# Reading a Mixed Surface: A Nanobody Against a P-II Family Protein

Some protein surfaces offer a binder no single dominant feature. This one sets acidic E11 and D76 and basic K73 among the greasy or weakly polar side chains of C72, V75 and M79, with strand residues T98 and P100 close by. A binder must match charges and cover nonpolar surface at once, and a side chain that serves one need can frustrate the other.

The target is a nitrogen regulatory protein of the P-II family, from Eubacteriales; the chain shown may be one domain of it. P-II proteins are widespread signalling proteins in nitrogen metabolism. The binder is a nanobody, numbered sequentially rather than by an antibody scheme. Structures and outcomes here are all computed; no experiment stands behind them.

Target sequence: MIHDDVPSCLEFLTIIAGRKLKASLIESLSAEGGRLITVMYGKGSVKTDYLRDMFGLVPEENKVVITCLLPCKKVDTVMDMLVSKFHFDKPNTGIAFTVPINITF

Starting nanobody: QVKLQESGGGLVQPGGSLRLSCASSVPVSSLFKVGWYRQAPGKQRELVAGIYRNGGTEYADSVKGRFTISRDDAKNTVFLQMNSLTTEDTAVYYCNAKDYVLSGRYDYWGQGTQVTVSS

Predicted complex (target, then binder):
């Protein structure tokens, strides 16, 4: 960790969306100050009926998981952007959530 | 459902102090952000102060140095200590809580408490 550069308040953002959105999501997250953007691709036999029933995701659609670190003050802005640009308030678009990060040494 | 109940509003003279309380039906330390907004007649609702679940705080420029947000996790309550009040601080003050979890976005509001600063 680079010392004096660590924000005092961080959240870990996770996005699950269709792979077609990958490039535009990364670009938008970077523009909003997302750090350590990580992309994961899924290929497996996971039953997707659970995803449809719990989260409204289309079964067997290729997905990407994108994660990044956000300063707490940027979370509202990013979540609003996901709704306005990517329509995450609508079915079959994507899921986004944050979890706290407790930085200790 | 998260329920938020404000208290501590009232009438106070310029230069006076008030402490607002926001009691939550769930642990305030689990919610992404709990804070205070205010709305004066004819104006838009504006952020006053917020406290994030990891303890970070933010303040509107107009209240920095005069207002302090804090929370008591044992009481599930967030406080706003308001000092050196002026007539410009007159407004309805609303408690707000936000969270961003796997099941969705959540944005909860209290009913508001009136703060009036008047000689």
């Amino acid at each position: 960790m680079i010392h004096d550069d660590v924000p005092s308040c961080l959240e870990f953002l996770t996005i699950i969306a269709g792979r077609k959105l990958k490039a535009s999501l990364i670009e938008s997250l970077s523009a909003e100050g997302g750090r350590l953007i990580t992309v994961m691709y899924g290929k497996g036999s996971v039953k997707t009926d659970y995803l449809r029933d719990m989260f409204g995701l289309v079964p067997e659609e290729n997905k990407v998981v994108i994660t990044c670190l956000l300063p707490c003050k940027k979370v509202d802005t990013v979540m609003d952007m996901l709704v306005s640009k990517f329509h995450f308030d609508k079915p079959n678009t994507g899921i986004a959530f944050t979890v706290p990060i407790n930085i200790t040494f | 459902q998260v329920k938020l109940q404000e208290s501590g509003g009232g009438l106070v003279q310029p230069g006076g102090s008030l402490r607002l309380s926001c009691a939550s039906s769930v642990p305030v330390s689990s919610l992404f952000k709990v804070g205070w907004y205010r709305q004066a007649p004819g104006k838009q609702r504006e952020l006053v102060a917020g406290i994030y679940r990891n303890g970070g705080t933010e303040y509107a420029d107009s209240v920095k140095g005069r207002f302090t947000i804090s929370r008591d996790d044992a009481k599930n309550t967030v406080f706003l200590q308001m000092n050196s009040l002026t007539t410009e601080d007159t407004a309805v003050y609303y408690c707000n809580a936000k969270d961003y979890v796997l099941s969705g976005r959540y944005d909860y509001w209290g009913q508001g408490t009136q703060v009036t600063v008047s000689s």

In the starting model, binder R53 (CDR2) forms a salt bridge with target E11, hydrogen-bonds to T98 and lies against P100. F32 (CDR1) covers E11, C72 and V75, while K33 pairs with D76. Y52 (CDR2) rests on C9, C72 and K73. In CDR3, Y100 touches V75 and M79 and hydrogen-bonds to D76, and L102 sits against F55 and F97. This design is the first incumbent.

## 1. V101L and L102W

Two neighbouring CDR3 residues change, V101L and L102W. Predicted affinity falls sharply. L101 only grazes target A96 and F97, as V101 did. W102 keeps F55, exchanges F97 for I95 and gains a backbone-to-backbone hydrogen bond with A96. Elsewhere, Y100 loses its backbone pairing with T98, and R105 leaves M79. Tryptophan's bulk may disturb the loop around it. The incumbent stays.

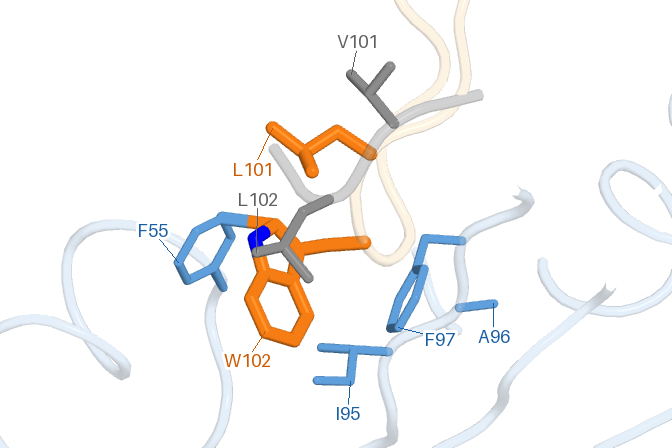
V101L and L102W beside target F55, I95, A96 and F97, with the old side chains gray, the new ones orange and the target's residues blue. Each close-up shows one of several predicted models, with close polar atoms joined by dashes; the text counts only contacts that most of the models share.

## 2. F32L, R53F and L102F

This variant combines F32L in CDR1, R53F in CDR2 and L102F in CDR3. It is a far poorer predicted binder, and the model finds no dependable placement for it. The edits remove F32's ring from E11, C72 and V75, and R53's charge from E11. Phenylalanine cannot form a salt bridge, which is a likely part of the loss, though the three edits cannot be separated. The incumbent stays.

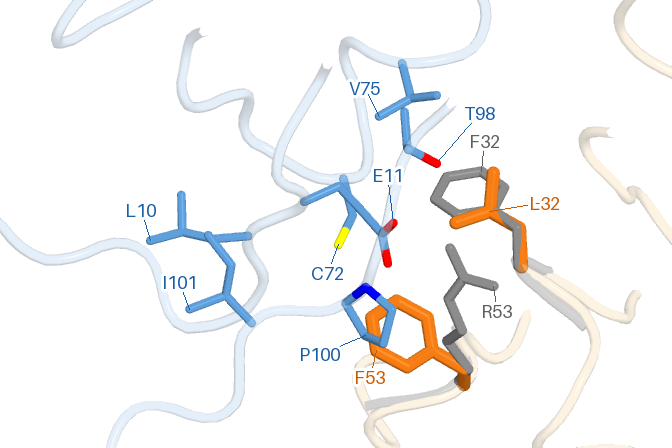
F32L and R53F, laid onto the earlier pose, near target E11, C72, V75, T98 and P100.

## 3. R53L and L102F

R53L now accompanies L102F, with F32 intact. The pair is expected to hurt binding badly, again without a trustworthy pose. Leucine, being uncharged, cannot replace R53's salt bridge to E11 or its hydrogen bonds to T98, which probably matters here. How much L102F contributes is unknown. The incumbent stays.

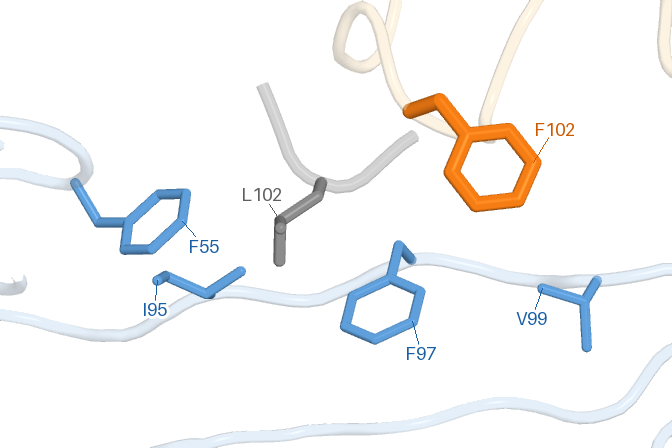
L102F, laid onto the earlier pose, near target F55, I95, F97 and V99.

## 4. E58D and G104I

One edit falls in CDR2, E58D, and one in CDR3, G104I. Predicted affinity rises. E58 only brushed target K73; D58 rests on it and forms a salt bridge. Both acids are negative, so the shorter side chain probably suits this spot better. I104 reaches D89, where G104 had no steady contact. S103 gains a backbone pairing with A96 and R105 a salt bridge with D76, while K33 loses its own bridge to D76, F32 leaves C72 and Y100 gives up its backbone bond to T98. Which edit helps more is unresolved. D58 and I104 both carry forward in the new incumbent.

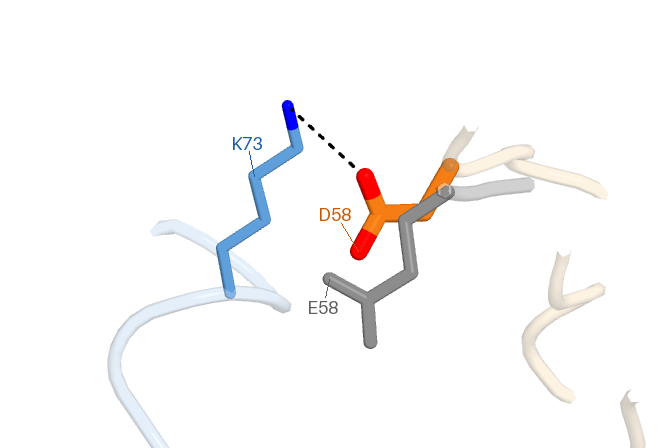
E58D beside target K73.

## 5. S29F, L31I and I104G

S29F and L31I alter CDR1, while I104G restores the starting glycine in CDR3. The variant is predicted to impair binding severely, and its pose is unreliable. Neither S29 nor L31 had a steady target contact, whereas I104 lay against D89. Glycine has no side chain to cover that spot, a possible reason, but the CDR1 edits may share the blame. The incumbent stays.

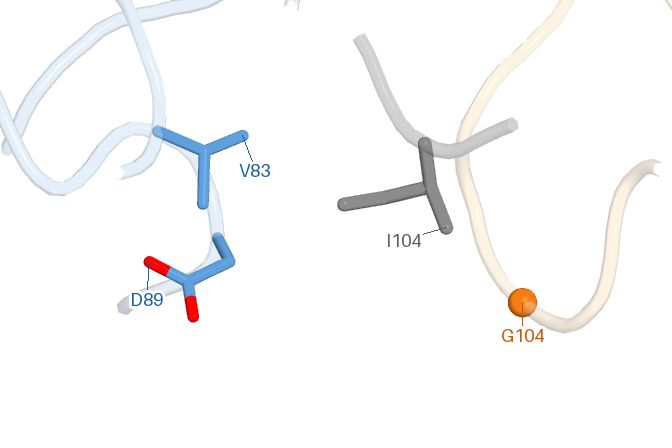
I104G, laid onto the earlier pose, near target V83 and D89.

## 6. Y52H and S103A

Y52H in CDR2 joins S103A in CDR3. Predicted affinity falls, though less drastically than in the steepest drops so far. H52 still rests on target C9 and C72 but loses K73, perhaps because its ring is smaller than tyrosine's. A103 keeps the backbone hydrogen bond with A96. The incumbent stays.

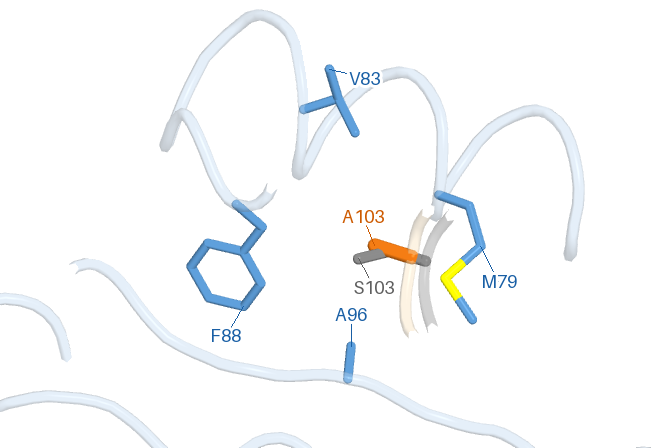
S103A near target M79, V83, F88 and A96.

## 7. R53N and L102A

R53N sits in CDR2 and L102A in CDR3. Together they make a far poorer predicted binder. N53 still touches target P100, but the salt bridge to E11 and both hydrogen bonds to T98 are gone. A102 stays against I95, N54 now reaches P100 and S103 reaches F88. Asparagine is polar but neutral, so it cannot answer E11's charge, a probable cause of the drop. The incumbent stays.

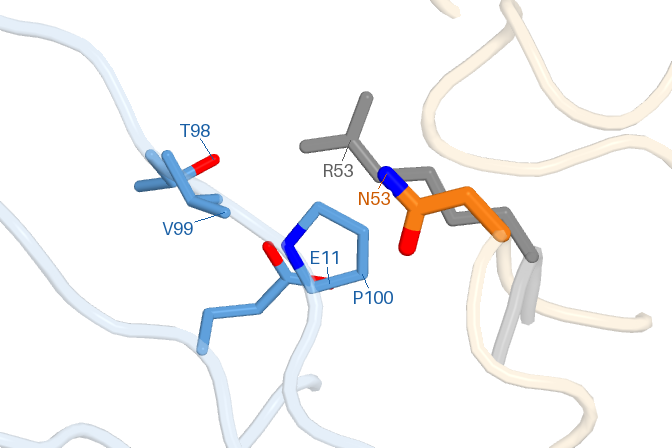
R53N beside target E11, T98, V99 and P100.

## 8. Y52H and K98R

Y52H returns, this time with K98R in CDR3. Predicted affinity is essentially unchanged. H52 again gives up target K73 while keeping C9 and C72. K98 merely skimmed D76; R98 forms a salt bridge with it, and K33 does too. Y100 leaves V75, and R105 loses its bridge to D76. The new charge pairing may offset what histidine gives up. Neither edit is carried forward.

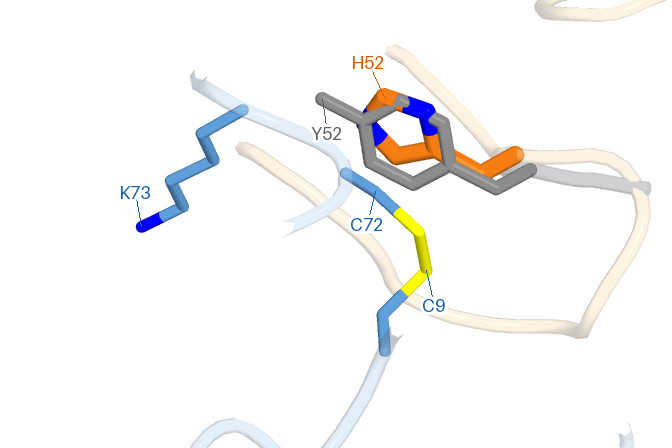
Y52H near target C9, C72 and K73.

## 9. Y100V and S103M

Both edits lie in CDR3: Y100V and S103M. The variant is expected to hurt binding badly. M103 spreads over target M79, L82, F88 and A96 and keeps its backbone bond to A96. V100, however, just grazes M79, losing V75 and the hydrogen bond to D76; valine has no polar group in its side chain to replace it. I104 also leaves D89. The added greasy contact evidently does not compensate. The incumbent stays.

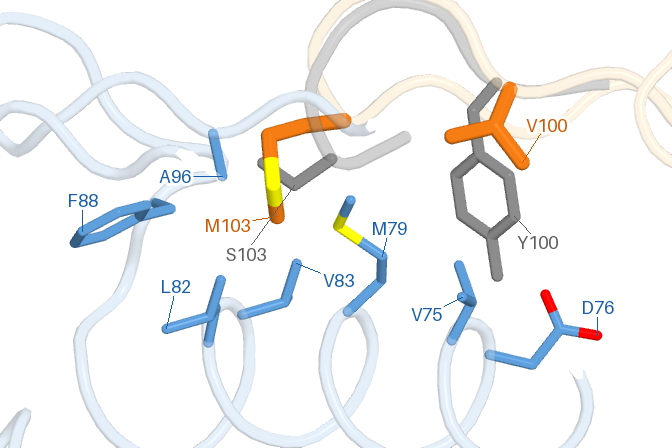
Y100V and S103M among target V75, D76, M79, L82, F88 and A96.

## 10. F32M, D58S and R105K

F32M, D58S and R105K touch all three loops. Predicted affinity drops steeply. M32 still covers target E11 and V75 and adds C72, so lost contact at 32 does not explain the result. S58, being neutral, has no salt bridge to offer K73, a likelier weakness. K105 keeps D76 but loses D80. N54 no longer hydrogen-bonds to the backbone of L10, and I104 leaves D89. The incumbent stays.

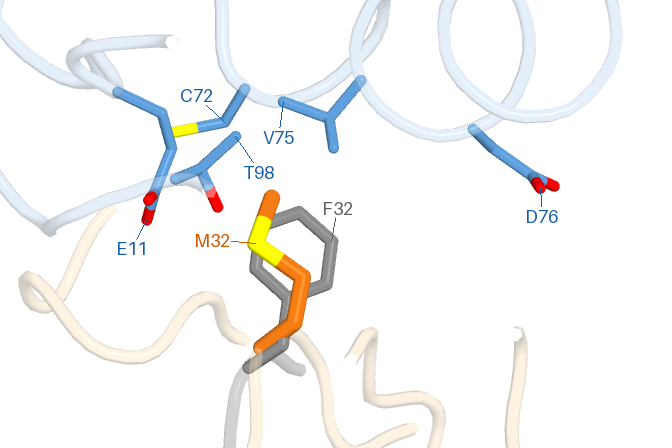
F32M near target E11, C72 and V75.

## 11. F32E, N54Y and D58E

The edits are F32E in CDR1, with N54Y and D58E in CDR2; the last restores the starting residue. This is a much poorer predicted binder, with no settled pose. In the incumbent, N54 hydrogen-bonds to the backbone of target L10 and I101, and F32 lies against E11 and V75. E32 would put a negative charge near acidic E11, where repulsion is plausible. The incumbent stays.

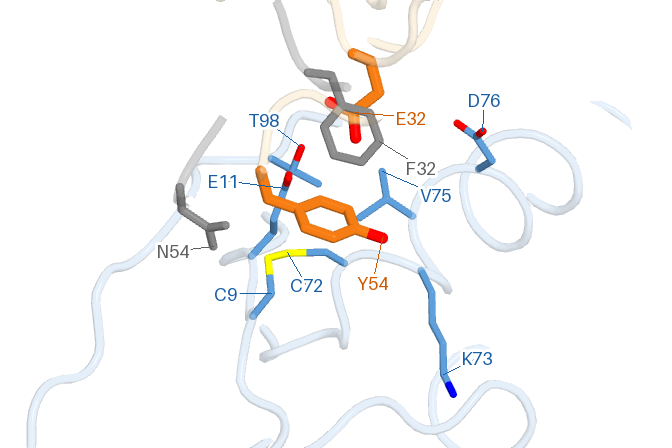
F32E and N54Y near target C9, E11, C72 and V75.

## 12. N54G and K98R

N54G in CDR2 is paired with K98R in CDR3. The variant is predicted to bind about as well as the incumbent. G54 loses the hydrogen bonds to the backbone of target L10 and I101 and only brushes C9. Meanwhile R98 and K33 both form salt bridges with D76. Those opposite-charge pairs may repay the loss at 54. The incumbent stays, with N54 and K98.

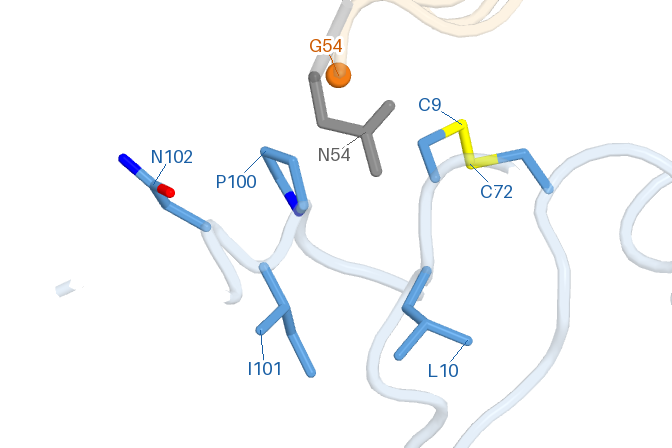
N54G near target C9, L10 and I101.

## 13. F32T, R53L and R105K

F32T, R53L and R105K change one residue in each loop. Predicted affinity falls sharply, and no reliable pose emerges. The incumbent's R53 links to target E11 and T98, its F32 covers E11 and V75, and its R105 bridges D76 and D80. Leucine again removes the charge facing E11, a reasonable partial explanation. The incumbent stays.

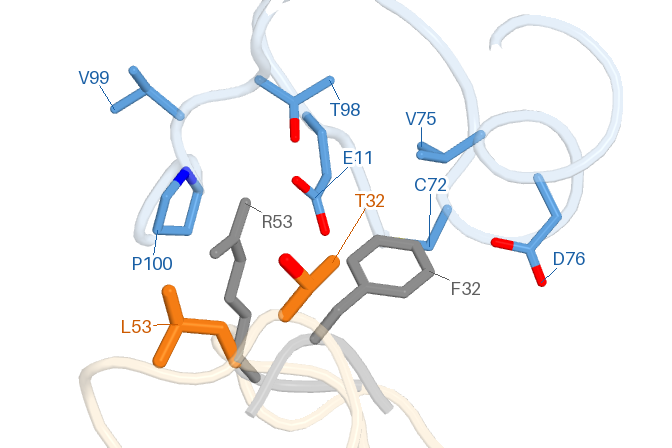
F32T and R53L near target E11, V75, T98 and P100.

## 14. Y52F, R53A and Y100Q

Y52F and R53A are neighbours in CDR2; Y100Q is in CDR3. The combination is predicted to impair binding severely, and the model cannot place it with assurance. Phenylalanine keeps an aromatic ring at 52, but alanine is too small and uncharged to replace R53 at target E11, a likely contributor. Q100 also lacks the ring that lay against V75 and M79. The incumbent stays.

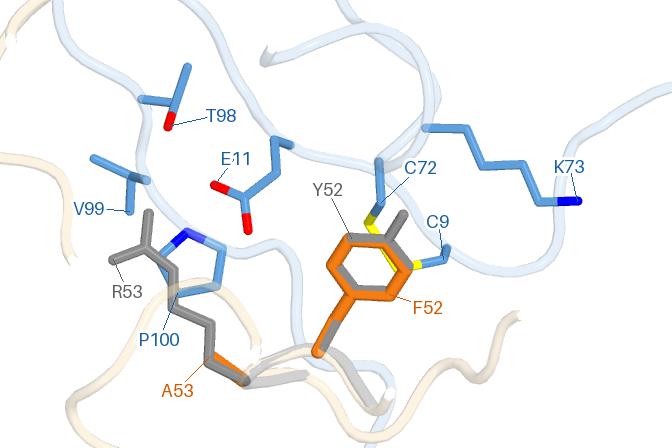
Y52F and R53A, laid onto the earlier pose, near target C9, E11, C72, K73 and T98.

## 15. N54L, G56K and L102P

N54L and G56K alter CDR2, and L102P alters CDR3. The result is a far poorer predicted binder without a convincing pose. N54 hydrogen-bonds to the backbone of target L10 and I101, G56 only skims C9, and L102 rests on I95. Leucine's nonpolar side chain cannot make N54's hydrogen bonds, which may contribute. The incumbent stays.

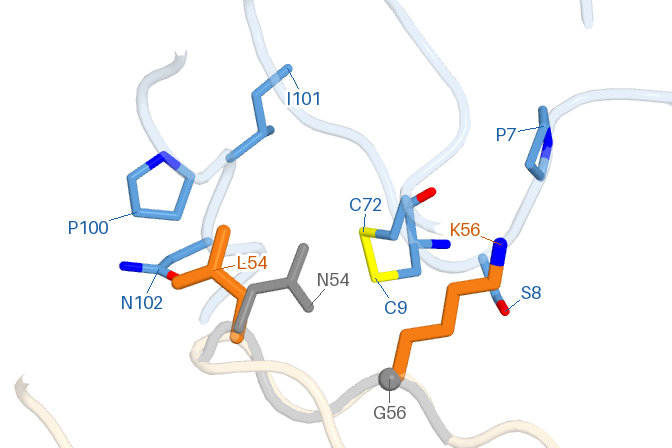
N54L and G56K, laid onto the earlier pose, near target C9, C72 and I101.

## 16. N54R and D58F

Both edits are in CDR2: N54R and D58F. Predicted affinity falls steeply, and the binder adopts a different pose. R54 gains salt bridges to target E11 and D76, lies against V75 and D76, and hydrogen-bonds to D76 through its backbone. F58 has no steady contact, so K73 loses its partner. Arginine's attraction to the acids may favor the altered pose. The incumbent stays.

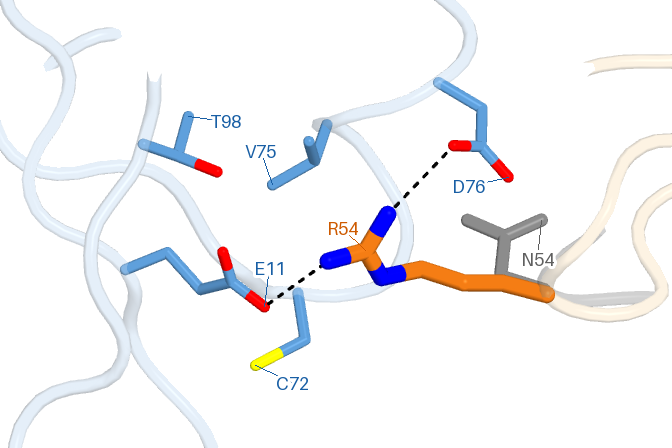
N54R in the new pose, with the old binder laid onto it, near target E11, V75 and D76.

## 17. K98R, L102G and R105P

Three CDR3 edits come together: K98R, L102G and R105P. The variant is a better predicted binder. R98 and K33 both form salt bridges with target D76, and S103 moves onto M79 while losing its backbone bond to A96. G102 only grazes M79 and A96, and P105 has no steady contact, so R105's bridges to D76 and D80 disappear. Arginine's positive charge suits D76, but the contacts do not show why the other losses are tolerated. All three edits join D58 and I104 in the new incumbent.

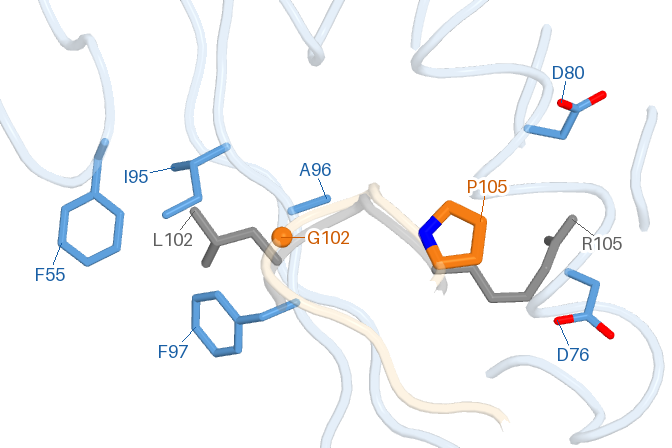
L102G and R105P near target F55, D76, D80, I95 and A96.

## The final design

The last variant is the best overall, with a clear predicted gain over the start. It differs by E58D, K98R, L102G, G104I and R105P.

Final nanobody: QVKLQESGGGLVQPGGSLRLSCASSVPVSSLFKVGWYRQAPGKQRELVAGIYRNGGTDYADSVKGRFTISRDDAKNTVFLQMNSLTTEDTAVYYCNARDYVGSIPYDYWGQGTQVTVSS

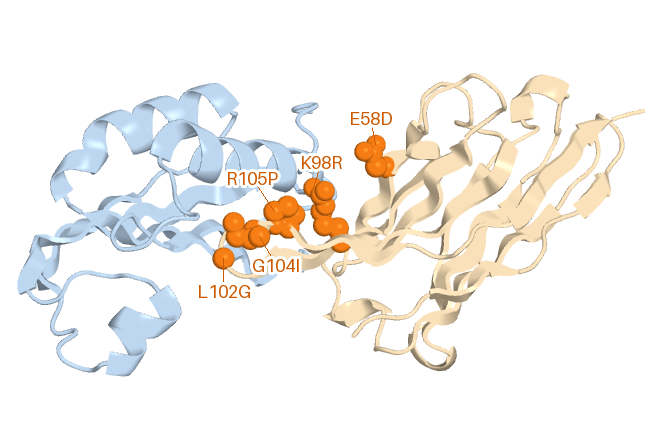
The whole final complex, target pale blue and binder pale orange, with the side chains that differ from the start as orange spheres.

## What this target wants from a binder

The predictions favor charge matching around a modest nonpolar core. Position 53 wants arginine for E11 and T98: phenylalanine, leucine, asparagine and alanine all appear in sharply weakened variants, though always with other edits. Position 58 favors aspartate, opposite K73. Position 98 favors arginine, opposite D76; it appears in two neutral variants and one improved one, never alone.

Position 32 favors phenylalanine and position 100 tyrosine, but their replacements were never tested singly. Asparagine suits 54; glycine is tolerated alongside K98R, while tyrosine, leucine and arginine accompany large losses. Tyrosine at 52 seems useful rather than indispensable, since histidine is neutral beside K98R. Isoleucine at 104 is favored over glycine, again without an isolated test.

What to avoid is a neutral residue facing E11 or K73, or greasy bulk bought at the price of polar contacts. Tryptophan and phenylalanine at 102 occur only in failing combinations, while glycine there belongs to the best design. Nor is every salt bridge essential: R105 gives way to proline once R98 and K33 engage D76.